Redesigning a nanobody against a Streptomyces flavodoxin

The target is flavodoxin from Streptomyces: MTGKTGKVLVTYGTTNGSTAQIAEAIAEVLRKDGLTVEALPARSVTSVSPYDAVVVGGGLYAGRWHKDARRFVRRHHRGLAERPLWLFSSGPLDASAAERDIPPVPGVRKAMTELDANEHVTFGGCLEEVRRDGWPG

The starting nanobody, numbered sequentially along its chain: EVQLVESGGGLVQAGGSLGLSCSASGLTVGFSDNGWYRQAPGKQREFVARIGFLGSKKYADTVKGRFTISRDNAKNTVYLQMNSLKPEDTAVYYCSSRGIRNEDYWGQGTLVTVSS

In silico complex, binder last:
């Protein structure tokens, strides 16, 4: 019965928990849509092989993805390149920035290119932004 | 079996507006990267708009500012709102969906004719 429900990892690097809240909100929406989803801190993930798809997020600090997200991408590079991949960033941006298409920071843009990631989205760091437009709606 | 069914096509005057819908069955649009493409007679199919799994939106330069893609997960439906239509927007419009395992699906198309 492989592929019937799909298994997704939503993983994140964070210092203060806000990115974790965003990751859990993403996971909740995906579960409501019938997927099996694990939301895990990036440092706790030992393998991506059990998952059909991966979402990786990181808090932004001084213009860089949190170190745990960067290390996760480096550590699991091959496995991520073999799977559909989505990326997100979470930062201390004001609400007006969340209404504009904010490009990924250079290190994340490089990861998108190397891993052929399907999409990157920047959130302003709150649950309401996750539930707004397009995703979950 | 996956089906994508477009609706909302028709004849419209230049400068007018038209809304297209794409209803999905056998897949969940909230798990998918969803897009619209179009093909005019004698031309290659071209990208129009897409909405990603996480909600990012992209548009072809020729439609930016005039077209809006959106998605209603509860109705399992993707929309394309087309404003300020031009005769060169005349085409058969196809919705597409790429599932979480990168499988691609296409609808049958709906004809949009923009008269001057």
């Amino acid at each position: 019965m492989t592929g019937k429900t799909g298994k997704v990892l939503v993983t994140y690097g964070t210092t203060n928990g806000s990115t974790a809240q965003i990751a859990e909100a993403i996971a909740e929406v995906l579960r409501k849509d019938g997927l099996t989803v694990e939301a895990l801190p990036a440092r706790s993930v030992t393998s991506v092989s059990p998952y059909d798809a991966v979402v990786v997020g990181g808090g932004l600090y001084a213009g860089r993805w949190h170190k745990d997200a960067r290390r996760f991408v480096r550590r699991h590079h091959r496995g991520l390149a073999e799977r559909p991949l989505w990326l997100f960033s979470s930062g201390p941006l004001d609400a007006s920035a969340a209404e504009r298409d904010i490009p990924p920071v250079p290190g994340v843009r490089k990861a998108m290119t190397e891993l052929d990631a399907n999409e990157h989205v920047t959130f302003g760091g709150c649950l309401e932004e996750v539930r707004r437009d397009g995703w979950p709606g | 079996e996956v089906q994508l069914v477009e609706s909302g096509g028709g004849l419209v005057q230049a400068g007018g507006s038209l809304g297209l819908s794409c209803s999905a069955s056998g897949l969940t649009v909230g798990f998918s990267d969803n897009g619209w493409y179009r093909q005019a007679p004698g031309k290659q199919r071209e990208f129009v708009a897409r909405i990603g799994f996480l909600g990012s939106k992209k548009y072809a330069d020729t439609v930016k500012g005039r077209f809006t893609i959106s998605r209603d997960n509860a109705k399992n439906t993707v929309y394309l709102q087309m404003n300020s239509l031009k005769p060169e927007d005349t085409a058969v419009y196809y919705c597409s969906s790429r599932g979480i395992r990168n499988e691609d699906y296409w609808g049958q198309g709906t004809l949009v004719t923009v008269s001057s």

Every structure and binding outcome here is computed, and none is measured.

We begin with S56T+R101K. The binder's Ser56, in CDR2, hydrogen-bonds and packs against target Glu119, while its Arg101, in CDR3, rests on target Asp52. Would this variant be predicted to bind less well than the starting design? Yes, less well. No reliable pose emerges, so contacts cannot say why these conservative changes fail. The start remains our working design.

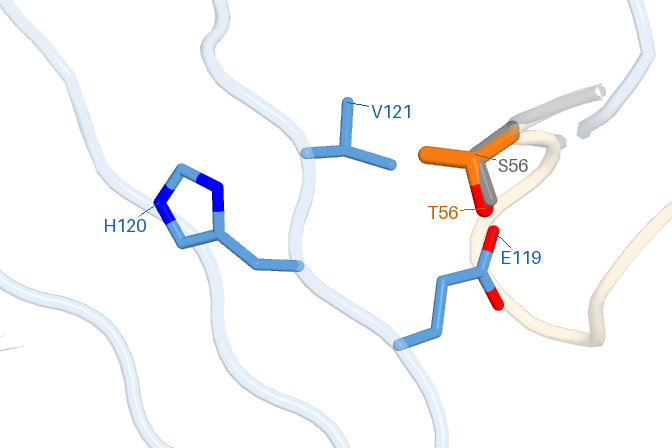
S56T, laid onto the earlier pose near target Glu119, His120 and Val121, with the old side chain gray, the new one orange and the target's residues blue. Throughout, dashed lines are the polar contacts of just the one model drawn; the text goes by what most predictions agree on, which may be fewer bonds.

Next comes D33E+R101F. The binder's Asp33, in CDR1, sits near the like-charged target Glu119, and Arg101 touches Asp52. Should we expect the variant to bind more or less avidly? More avidly, and it becomes the working design. The pose shifts, Glu33 makes no lasting contact, and Phe101 spreads across target Lys4, Thr5, Gly6, Val8, Leu35, Asp52 and Ala53. The binder's Ile100 also reaches target Leu30. Covering this partly nonpolar patch and easing the repulsion could both contribute.

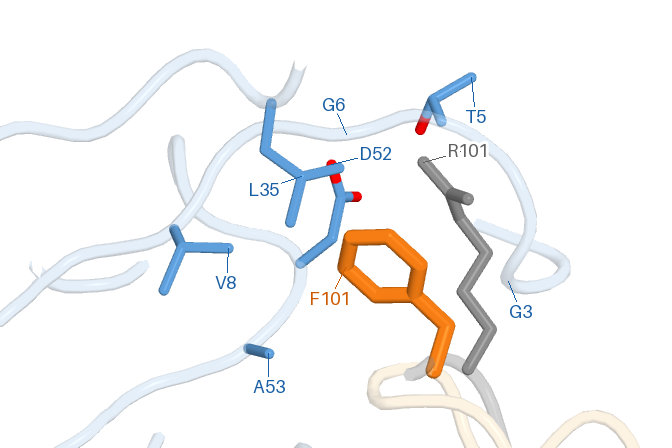
R101F beside target Gly6, Val8, Leu35, Asp52 and Ala53.

Now take G52Y+F101L. The binder's Gly52, in CDR2, only grazes target Glu119, while Phe101 covers the patch just described. Any predicted benefit? None; the pair is a liability. Tyr52 still only grazes Glu119, and Leu101 keeps just Leu35, Asp52 and Ala53. In the shifted pose, binder Phe53 loses target Leu30 and binder Leu54 loses target Trp86, despite some new CDR1 contacts. Leucine may be too small to replace the ring.

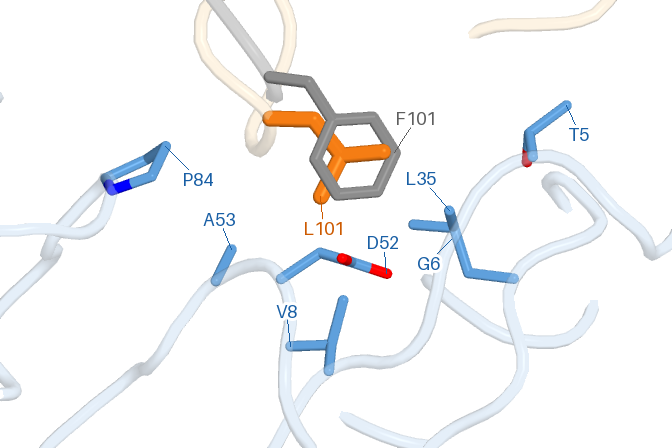
F101L beside target Val8, Leu35, Asp52 and Ala53.

G52H+G55D replaces two CDR2 glycines: Gly52, with its glancing contact, and Gly55, whose backbone hydrogen-bonds to target Glu119. Does modelled affinity rise or fall? It falls. His52 packs against target Trp86, Glu119 and Val121, but the pose moves, positions 53 and 55 lose their backbone bonds, and binder Glu33 comes near Glu119. Added bulk and negative charge probably unsettle the loop beside that acidic residue.

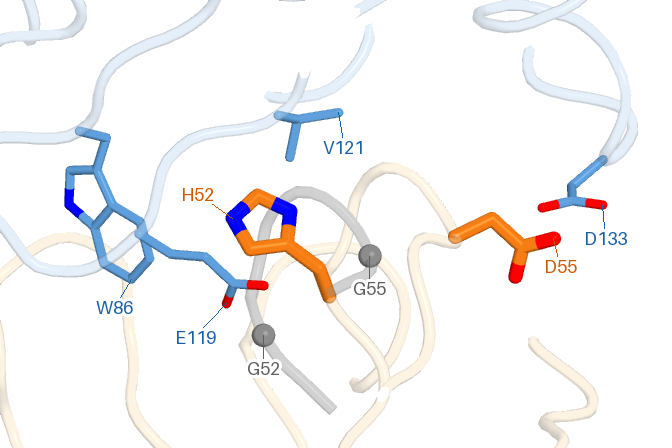
G52H+G55D beside target Trp86, Glu119 and Val121.

Consider G30M+F53R. The binder's Gly30, in CDR1, has no regular partner, while Phe53 lies against target Leu30 and Trp86 and makes a backbone bond to Glu119. Is the pair harmful or helpful in the prediction? Very harmful, apparently. The complex has no dependable pose. A charged arginine seems ill suited to that greasy surface, though Met30 may share the blame.

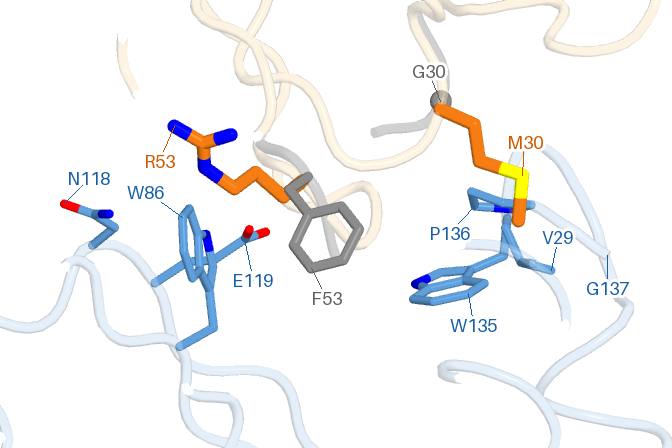
G30M+F53R, laid onto the earlier pose near target Val29, Trp86, Glu119 and Trp135.

In F31V+L54R, the binder gives up Phe31, which leans on the target helix at Val29, Leu30 and Asp33. It also gives up Leu54, which packs among target Trp86, Glu119, Val121 and Trp135 and has a backbone bond to Glu119. Is predicted binding better, or not? It is far worse, with no trustworthy pose. Placing charge among those nonpolar side chains is a plausible cause, although the valine's part is unknown.

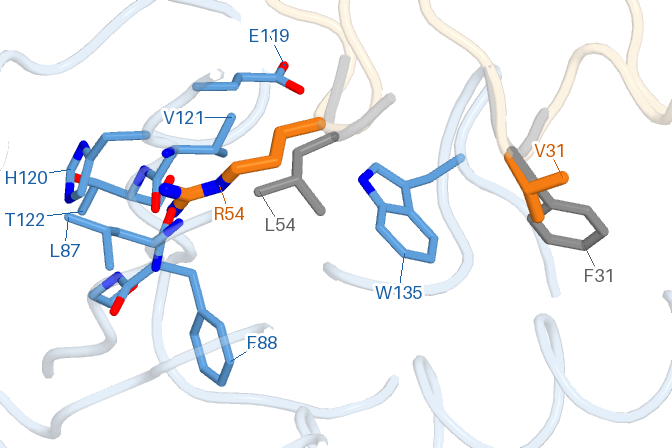
F31V+L54R, laid onto the earlier pose near target Glu119, Val121 and Trp135.

What about F53L+E103R? The binder's Phe53 contacts target Leu30 and Trp86, and its Glu103, in CDR3, just brushes target Lys4. Would we expect weaker binding than the working design's? Yes, weaker. Leu53 keeps Trp86 and makes backbone bonds to Glu119 and Trp135, but misses Leu30. Arg103 finds no steady partner, while binder Phe101 loses Lys4 and binder Asn102 loses target Pro84. Position 53 may need the ring's reach to span helix and strand.

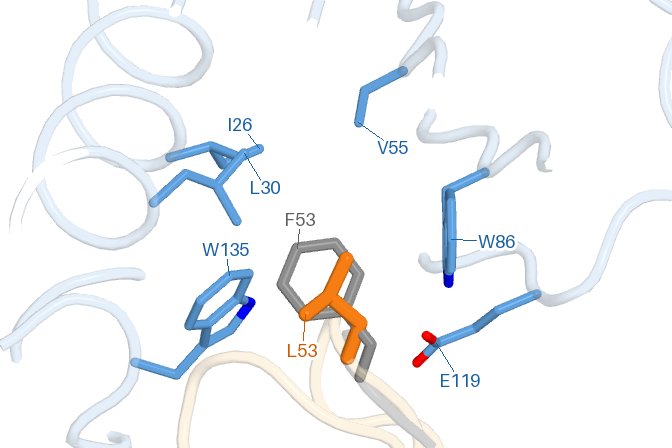
F53L beside target Leu30, Trp86, Glu119 and Trp135.

The next round is S56G+Y105F. The binder's Ser56 holds target Glu119 through both backbone and side chain, whereas Tyr105, in CDR3, makes no consistent contact. Is the modelled binding more or less avid? Less avid. Gly56 retains the backbone bond but gives up the side-chain bond and packing, and Phe105 stays clear of the target. The missing serine hydroxyl is the likeliest explanation.

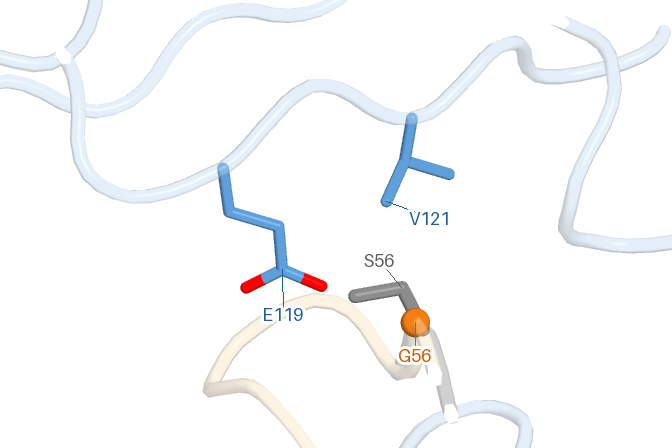
S56G beside target Glu119 and Val121.

S56Y+E103W puts aromatic rings in place of the binder's Ser56, on target Glu119, and Glu103, at the edge of target Lys4. Does the prediction show any benefit? None; it shows a severe liability, with no convincing pose. Tyrosine has a hydroxyl too, but probably holds it too far out to stand in for serine. Trp103 could also be responsible.

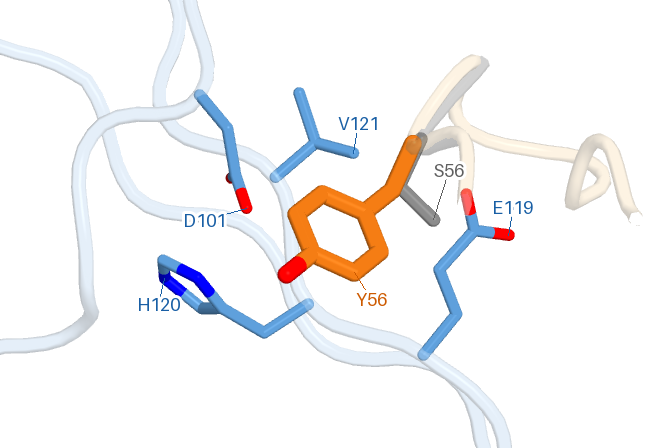
S56Y, laid onto the earlier pose near target Glu119, His120 and Val121.

Turn to L54F+F101R. The binder's Leu54 nestles between target Trp86, Val121 and Trp135, and Phe101 covers the patch around target Val8 and Leu35. Is affinity predicted to be gained or lost? Lost, by a wide margin. Phe54 adds target Leu87 and Phe123, but the pose shifts and binder Gly55 and Ser56 lose their backbone bonds to Glu119. Arg101 touches only Asp52. Extra packing at one position apparently cannot repay those losses.

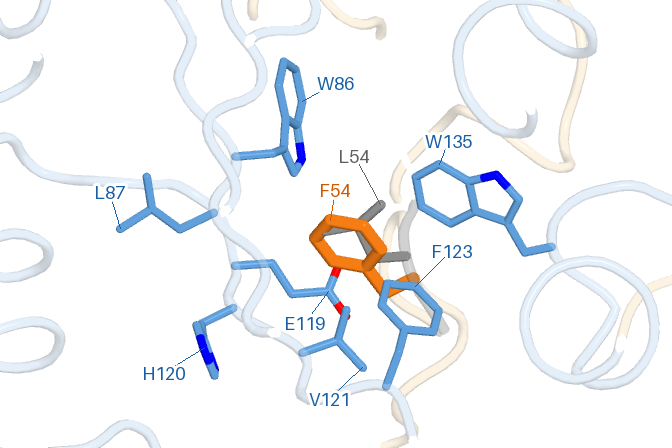
L54F beside target Trp86, Leu87, Val121, Phe123 and Trp135.

With G52H+G55V we return to the binder's glycines, one skimming target Glu119 and the other bonded to it. Should this prove harmful or helpful? Very harmful, by the prediction, and no settled pose appears. His52 did allow a pose alongside Asp55, so branched valine seems especially awkward at 55, where the loop may need glycine's backbone freedom.

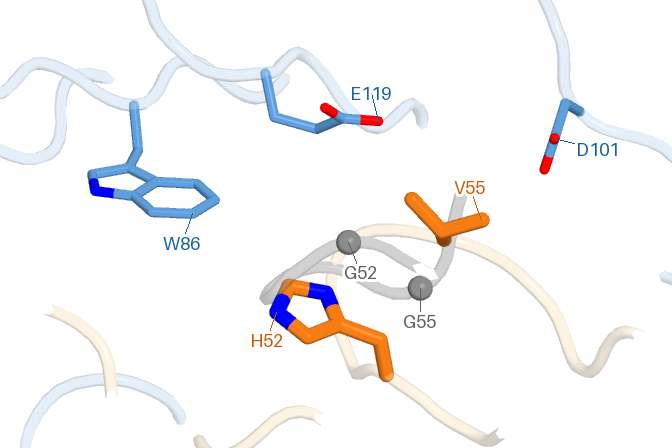
G52H+G55V beside target Trp86, Asp101 and Glu119.

G52R+S56K brings positive charges to the binder's Gly52, which hardly meets target Glu119, and Ser56, which hydrogen-bonds to it. Is computed binding better afterwards? No, much worse, and no credible pose is found. Opposite charge is evidently not enough; these long side chains may crowd a loop that needs to lie close.

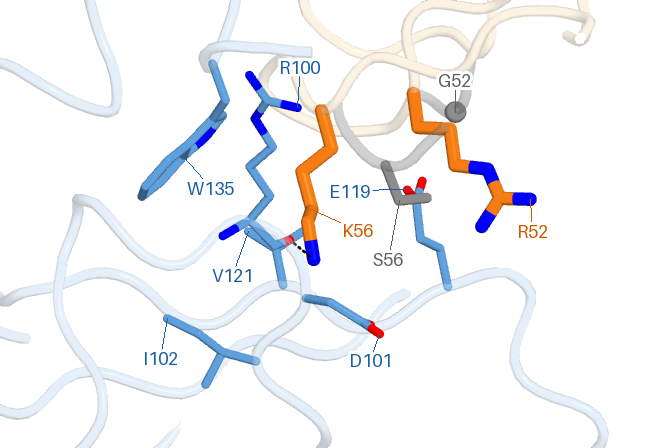
G52R+S56K beside target Asp101, Glu119, Val121 and Trp135.

Now G55S+F101N, which alters the binder's Gly55, backbone-bonded to target Glu119, and Phe101, on target Val8, Leu35 and their neighbours. Would the variant be expected to bind less well? Yes, far less well, with no reliable placement. Small, polar asparagine probably cannot cover the ring's patch, and even serine may strain the loop at 55.

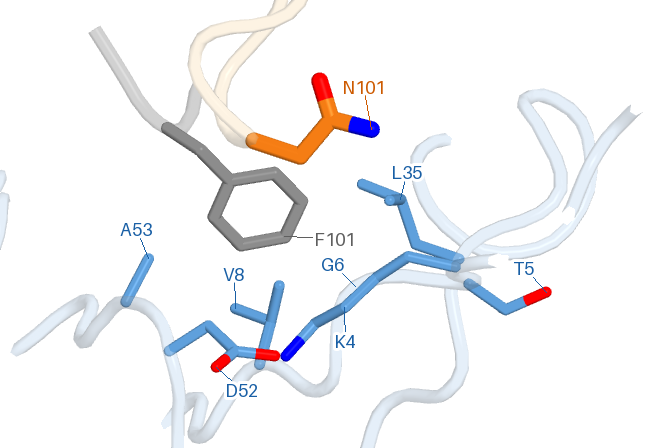
G55S+F101N, showing position 101 beside target Val8, Leu35, Asp52 and Ala53.

Take F31T+I100Y. The binder's Phe31 rests on target Val29, Leu30 and Asp33, and its Ile100, in CDR3, on Leu30 and Trp86. More avid or less, in the prediction? Far more avid, and this becomes the working design. Thr31 keeps the helix contacts and adds a hydrogen bond to target Asp33, while Tyr100 lies on Leu30, Asp33 and Leu35. Binder Thr28 reaches that aspartate too, and Phe53 and Leu54 reach target Ile26, though Phe101 loses Val8. A small hydroxyl side chain may suit this partly acidic helix, but the two changes arrive together.

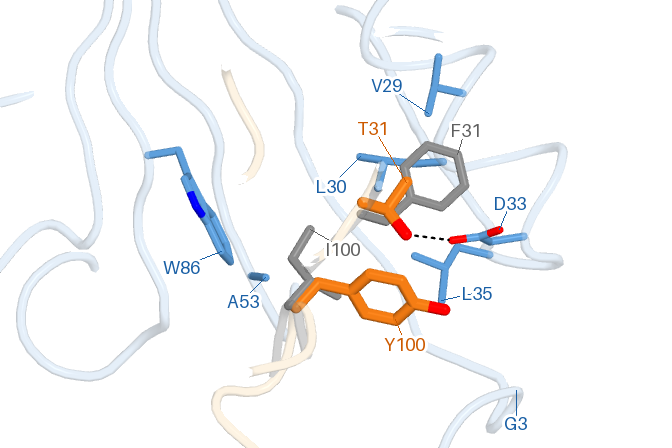
F31T+I100Y beside target Val29, Leu30, Asp33, Leu35 and Trp86.

Then comes K57I+Y100I. The binder's Lys57, in CDR2, has no stable contact, and Tyr100 touches target Leu30, Asp33 and Leu35. Any predicted benefit? Yes, and both changes are kept. Ile100 returns to Leu30 and Trp86, and Phe101 regains target Val8. Ile57 makes no steady contact either, so the interface does not explain any part it plays. Since the tyrosine proves dispensable, Thr31 probably drove the previous gain.

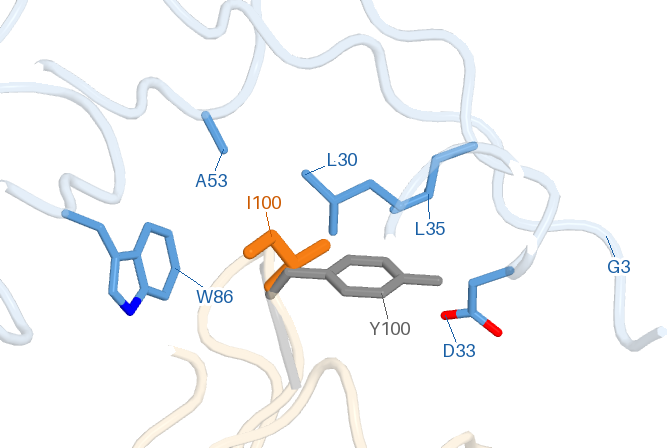
Y100I beside target Leu30, Asp33, Leu35 and Trp86.

The best design carries F31T+D33E+K57I+R101F and is predicted to bind far better than the start: EVQLVESGGGLVQAGGSLGLSCSASGLTVGTSENGWYRQAPGKQREFVARIGFLGSIKYADTVKGRFTISRDNAKNTVYLQMNSLKPEDTAVYYCSSRGIFNEDYWGQGTLVTVSS

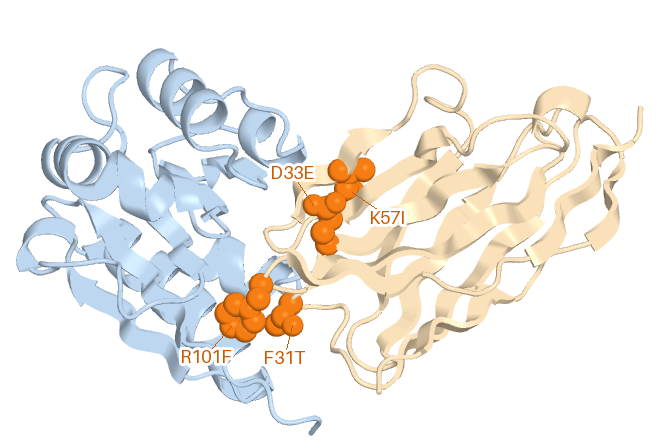
The final complex, with the target pale blue, the binder pale orange and side chains that differ from the start as orange spheres.

So what does this target want? The predictions favor nonpolar packing flanked by hydrogen bonds. The binder's Phe53, Leu54 and Ile100 share the surface formed by target Ile26, Leu30, Trp86, Val121 and Trp135, and an aromatic ring at 101 covers target Val8, Leu35 and Ala53. Target Glu119 takes backbone bonds from binder positions 53 to 56 and a side-chain bond from Ser56, with glycines preferred at 52 and 55. Target Asp33 takes hydrogen bonds from binder Thr28 and Thr31. At the rim, binder Asn102 meets target Pro84 and Asn118, and framework Arg71 bonds to the backbone of target Pro136.

Although every change was tested in a pair, the predictions argue against charge at 53, 54 or 101, leucine in place of either phenylalanine, negative charge near target Glu119, and extra bulk in the CDR2 stretch that holds it.